Student: The target is the dinitrogenase iron-molybdenum cofactor protein from Desulfovibrionales: MMKDERGRQVLVVVQDGQVAPRFDLALEVVMSRDDADSVRTLILAQNSAEKLCHLILESGIDAVICGGIEEEHHQFLAWKKVKITDNVIGPMEWALDRWKAGLLKPGDIFERCVGWTASSHGES

The starting binder is a nanobody: QVQLQESGGGLVQAGGSLRLSCAASGNTDSIFYMGWYRQAPGKEREFVASILLDEFLEYADSVKGRFTISRDNAKNTVYLQMNSLKPEDTAVYYCAVNYEFNFRNWDEYLYWGQGTQVTVSS

Computed backbone of the complex, before any changes:
Amino acid sequence: MMKDERGRQVLVVVQDGQVAPRFDLALEVVMSRDDADSVRTLILAQNSAEKLCHLILESGIDAVICGGIEEEHHQFLAWKKVKITDNVIGPMEWALDRWKAGLLKPGDIFERCVGWTASSHGES
Amino acid sequence: QVQLQESGGGLVQAGGSLRLSCAASGNTDSIFYMGWYRQAPGKEREFVASILLDEFLEYADSVKGRFTISRDNAKNTVYLQMNSLKPEDTAVYYCAVNYEFNFRNWDEYLYWGQGTQVTVSS
């Protein structure tokens, strides 16, 4: 019997290329996996924490990266076994790279002088 | 099971607009994903736009800002408004649906419509 060992799936809430400051106000999400370089970008016409939580659960997301998140939604997602890395401040791509490397922690803040560079593939 | 009927294709001059429709009938209550794909002669079928859970929209980079996906409130018909059309948009456009969407199998086991031809002349 083959064991179903899949990569971890992550959703980042995004605003203007940055990790969104508020989970409940985000209008853009990026979905990815820790074993792939590809991303999917989804847009929501009106912000809704409830609809984001629904997407997270229905799409099989294992982890969420965000800025602030209301305790109600944090507790709900945690109860559903979704790992939340909150209070992250910085470029979405930086946060995603750190998450894939297992280095992203709640409260991490991007500092330009720490040697990170954006992915050079697909610069335009 | 589910049946998809595309319409709205045709011949249009560069810079023009077309609106495609995809009407779904039959087993429609559990549709999670509705999307548009296109295939130009000699090319692989490619993603254009989609709507998930009737709320979340996705666009291919080549069409962002020019194409808009939308649905009616009944969730049985999805539209693709195509503006600022270019000769490169010439293709057969296909509607596709899925009853589930999972990041691991995004494009696996889609149900396809018959397609509608869009031709953009220069």

How does it sit?

Tutor: Every structure and outcome here is computed, not measured in an assay. Numbering is sequential along each chain. In the binder's CDR2, F56 nestles among target L42, L44, K51, L52 and L55, while L57 pairs backbones with target I43. Binder E55 and E58 form salt bridges with target K51 and R40, respectively. CDR3 gathers around R40 and the neighbouring strands.

Student: Binder L57 makes that backbone hydrogen bond with target I43. Does L57P compromise recognition of the target?

Tutor: Yes, predicted recognition is severely compromised, and no reliable pose emerges. Proline lacks an amide hydrogen and constrains the backbone, which probably disrupts the pairing.

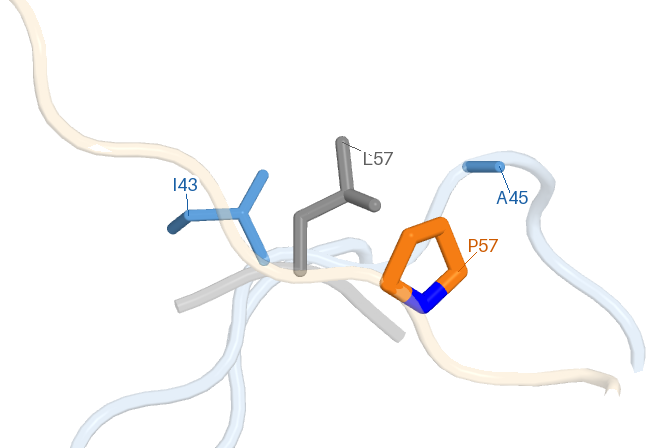
L57P beside target I43 and A45, with the old side chain gray, the new orange and target residues blue. These views use one predicted model apiece and draw its polar contacts as dashes; only those that persist from model to model count as bonds in the text.

Student: Binder E55 pairs with target K51. What's the likely effect of E55D?

Tutor: Likely a gain in binding, so this mutant becomes the incumbent, our best so far. D55 keeps the salt bridge and adds target L44, while binder F101 reaches target S59. The shorter acid may allow closer seating.

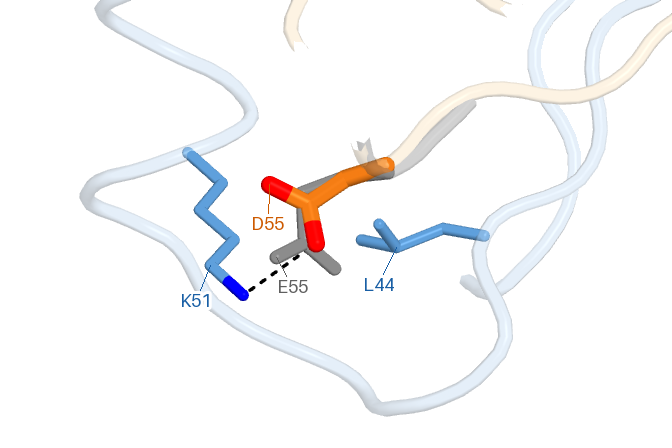
E55D beside target L44 and K51.

Student: Binder F32 touches target E58, and D55 touches target L44 and K51. Does F32S/D55L render the binder less effective?

Tutor: Yes, less effective in the prediction. S32 makes no lasting contact. Binder L55 gains target Q46 and a backbone bond to A45, but forfeits the salt bridge. Either loss could be responsible.

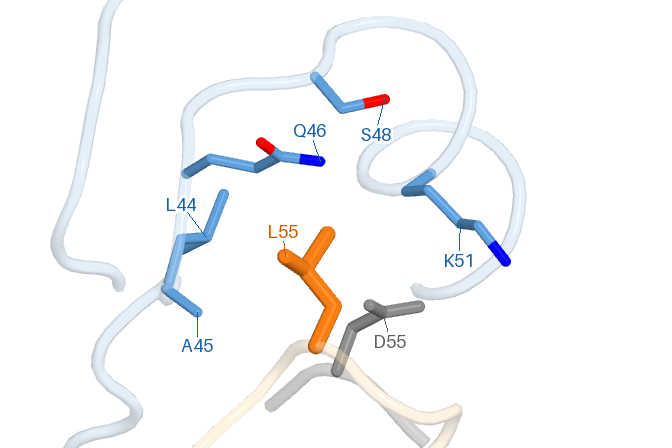
D55L among target L44, A45, Q46 and K51.

Student: Binder F56 lies against the target's leucines and K51. Does F56I compromise recognition?

Tutor: Yes, modelled recognition suffers. I56 keeps target L42, L44 and L55 but misses K51 and L52, suggesting it underfills the ring's space.

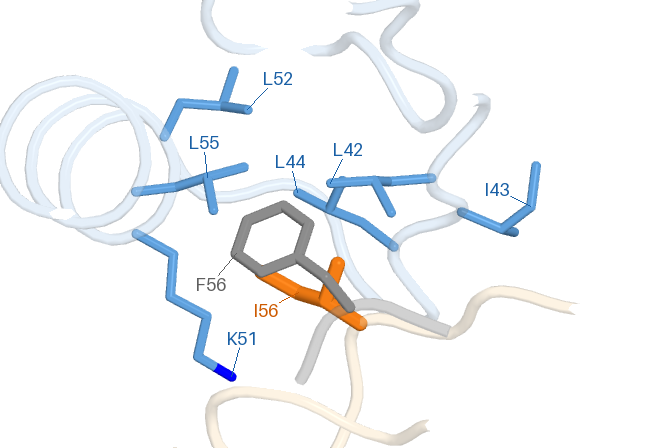
F56I among target L42, L44, K51, L52 and L55.

Student: Binder L57 bonds to target I43, and F103 covers target Q9, M31, S32, R33 and R40. What's the likely effect of L57M/F103N?

Tutor: Likely no real change, so the incumbent stays. M57 keeps the backbone bond and adds packing against I43, while N103 moves to target E58 and S59. Gains and losses may cancel.

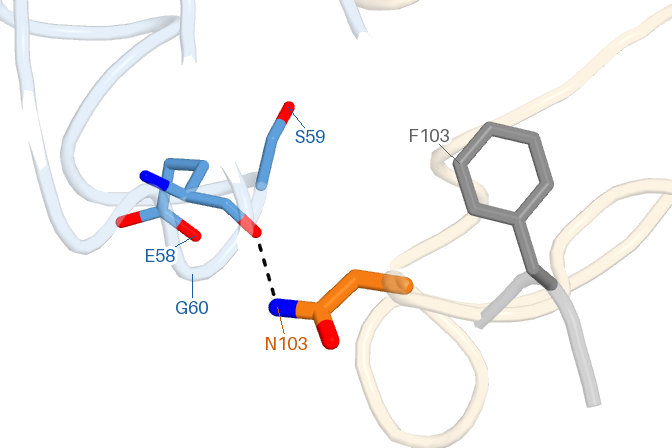
F103N near target E58 and S59, with the old binder overlaid on the new pose.

Student: With binder D55 on target L44 and K51, and F103 on those same strands, does D55N/F103W make binding less effective?

Tutor: No, it is predicted to be about equally effective, and isn't kept. N55 bonds to the backbone of target A45 and Q46, and W103 hydrogen-bonds to target Q9. Binder D54 takes over the K51 salt bridge, perhaps compensating for the lost charge.

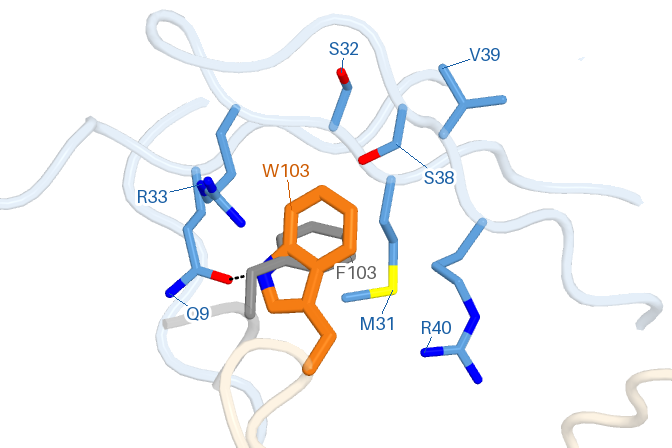
F103W among target Q9, M31, R33, V39 and R40.

Student: Back to binder F56, among the target's leucines and K51. Does F56L compromise recognition?

Tutor: Yes, predicted recognition falls sharply. With no dependable pose, contacts can't explain why, but hydrophobicity alone seems insufficient here.

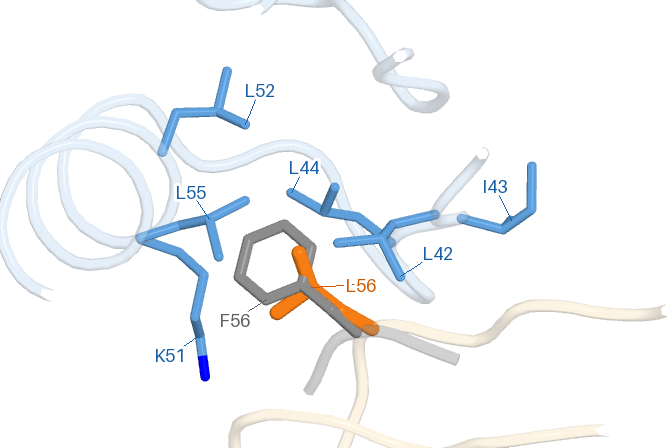
F56L among target L42, L44, K51, L52 and L55.

Student: Binder F56 occupies that patch, and L57 pairs with target I43. What's the likely effect of F56M/L57P?

Tutor: Likely a large loss in binding, with no credible placement. Proline was already very damaging alone, so methionine's contribution is unknown.

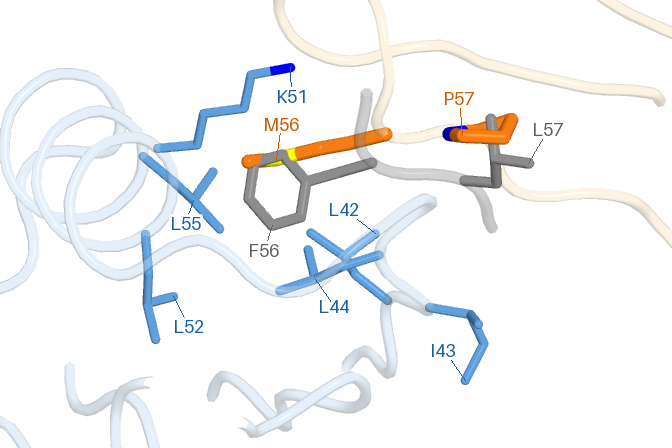
F56M/L57P near target L42, I43, L44 and L55.

Student: Alongside F56 on the leucines, the incumbent has R104 touching target R6 and pairing with D35. Does F56S/R104F render it less effective?

Tutor: Yes, far less effective, as modelled. S56 retains only target L42, and binder L53 loses target H54 and L55. F104 meets target Q9, S32 and R33. Losing the ring at 56 is a plausible cause, though R104F may contribute.

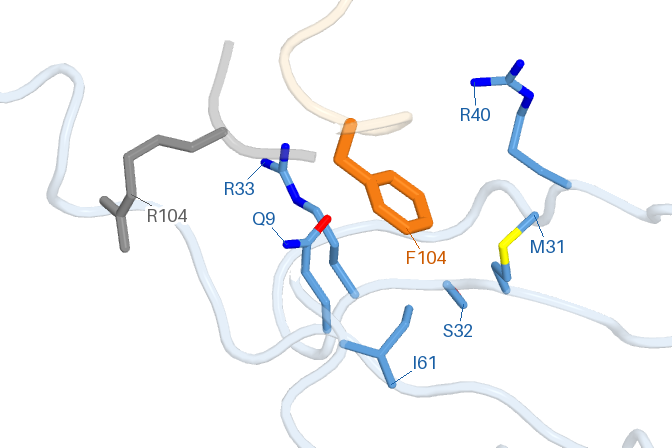
R104F near target Q9, S32 and R33, with the old binder overlaid on the new pose.

Student: Binder R104 contacts target R6 and D35, while W106 only grazes target R40. Does R104E/W106R compromise recognition?

Tutor: No, predicted recognition improves, and both mutations join E55D in the incumbent. E104 forms a salt bridge with target R33, R106 rests against R40 despite their like charges, and the backbones of binder N102 and F103 bond to R40. The loop may be better seated, but neither mutation can take sole credit.

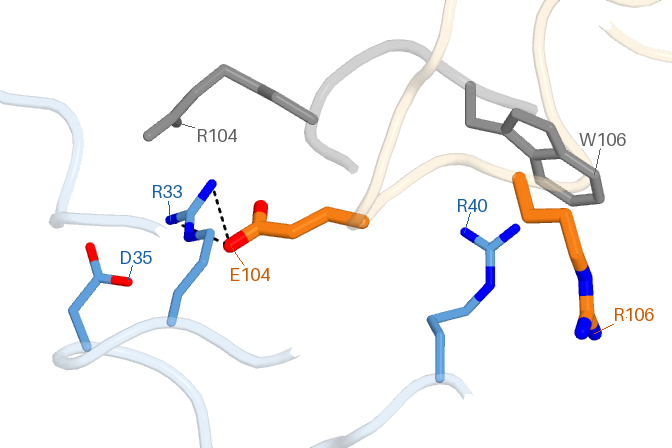
R104E/W106R near target R33, D35 and R40, with the old binder overlaid on the new pose.

Student: Binder L57 bonds to target I43, and F101 now touches target M31 and S59. What's the likely effect of L57I/F101M?

Tutor: Likely a loss in binding. I57 preserves the bond, while M101 keeps only M31. Reduced packing or isoleucine's branching near the backbone could be the cause.

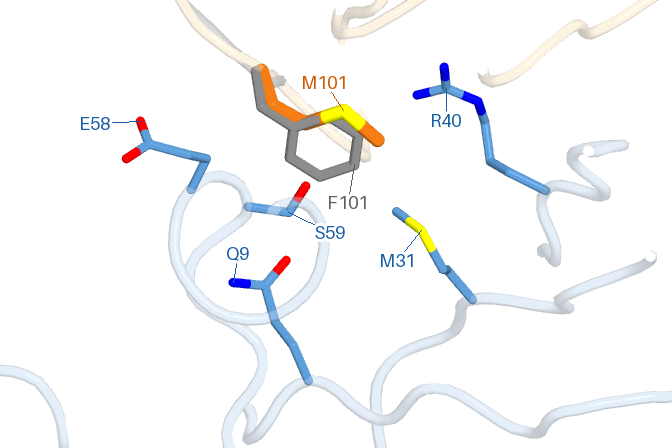
F101M near target M31, R40 and S59.

Student: Binder E58 touches target L42 and pairs with R40, which binder R106 also contacts. Does E58K/R106G make the binder less effective?

Tutor: Yes, it is predicted to be much less effective, with no trustworthy pose. Lysine may repel R40, and glycine may loosen CDR3.

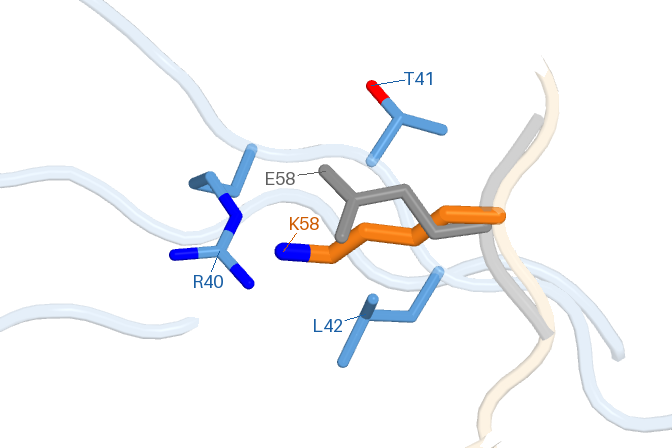
E58K near target R40 and L42, with the mutant overlaid on the earlier pose.

Student: Again binder E58, against target R40 and L42: does E58M compromise recognition?

Tutor: Yes, computed recognition is badly compromised. M58 touches both residues, but the salt bridge disappears, as does binder N102's bond to R40. The negative charge appears to matter.

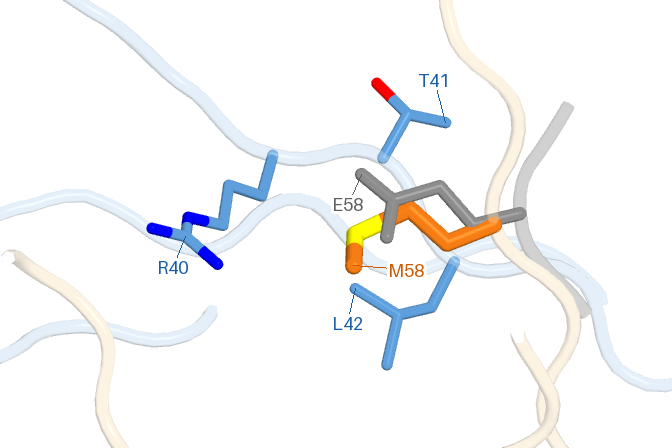
E58M beside target R40, T41 and L42.

Student: Binder D55 pairs with target K51, and R106 lies on target R40. What's the likely effect of restoring the originals with D55E/R106W?

Tutor: Likely a loss in binding. Both keep their partners, but binder N102's bond to R40 goes. This fits the earlier preference for aspartate, without isolating position 106.

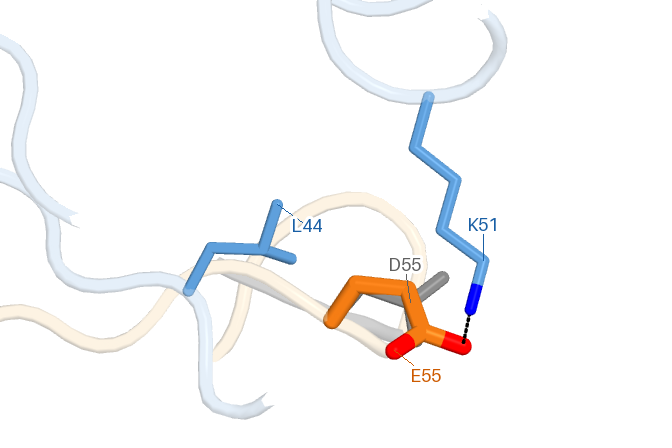
D55E beside target L44 and K51.

Student: Binder N102 bonds through its backbone to target R40, while L110 has no persistent contact. Does N102D/L110A render the binder less effective?

Tutor: No, it is predicted to be more effective, and becomes the incumbent. D102 keeps the bond and A110 stays uninvolved, so contacts don't explain the gain. Extra negative charge near the target's arginines might help.

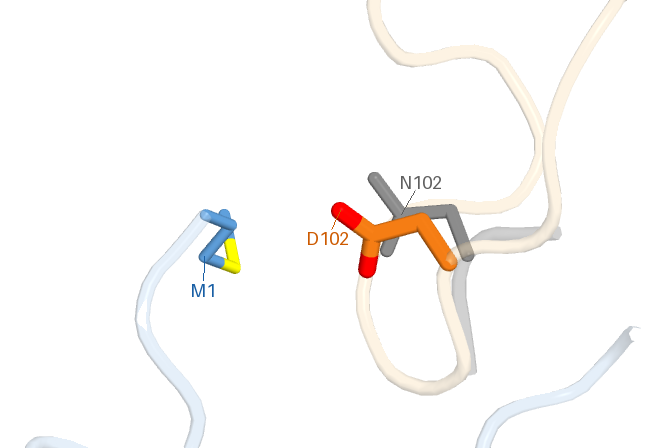
N102D shown with target M1.

Student: Binder F101 touches target M31, R40 and S59. F103 covers target M31, S32, R33 and R40, with a backbone bond to R40. Does F101Q/F103L compromise recognition?

Tutor: Yes, expected recognition declines. Q101 trades its packing for a hydrogen bond to target E58, and L103 loses S32 and R33. Reduced aromatic coverage probably costs binding, though the mutations can't be separated.

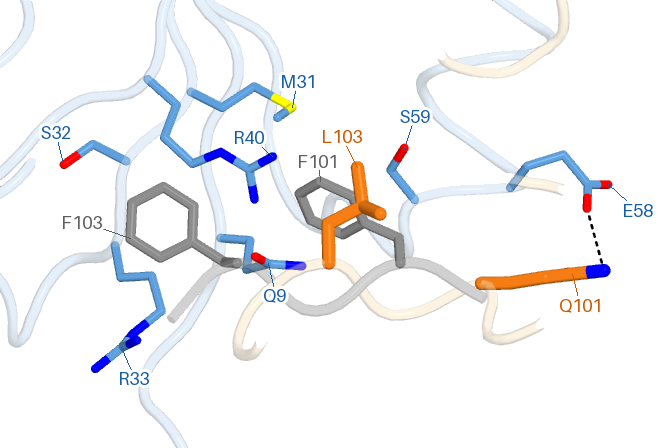
F101Q/F103L among target M31, S32, R33, R40, E58 and S59.

Student: Which design is best overall?

Tutor: The one carrying E55D/N102D/R104E/W106R/L110A. It has a confidently modelled interface and is predicted to bind far better than the start: QVQLQESGGGLVQAGGSLRLSCAASGNTDSIFYMGWYRQAPGKEREFVASILLDDFLEYADSVKGRFTISRDNAKNTVYLQMNSLKPEDTAVYYCAVNYEFDFENRDEYAYWGQGTQVTVSS

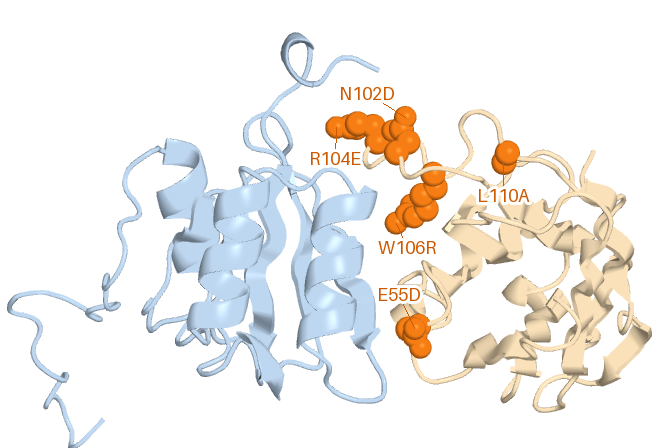
The final complex, target pale blue and binder pale orange, with side chains that differ from the start as orange spheres.

Student: What does this target want from a binder?

Tutor: In CDR2, the predictions favor phenylalanine at 56 for the target's leucine patch, a backbone at 57 that can pair with target I43, glutamate at 58 for target R40, and aspartate over glutamate at 55 for target K51.

In CDR3, they favor E104 facing target R33, with R106, D102 and A110, although those gains come in pairs. Rings at 101 and 103 appear to suit the surface around target M31, with some latitude at 103. They argue against proline at 57, smaller nonaromatic side chains at 56, and removing the negative charge at 58.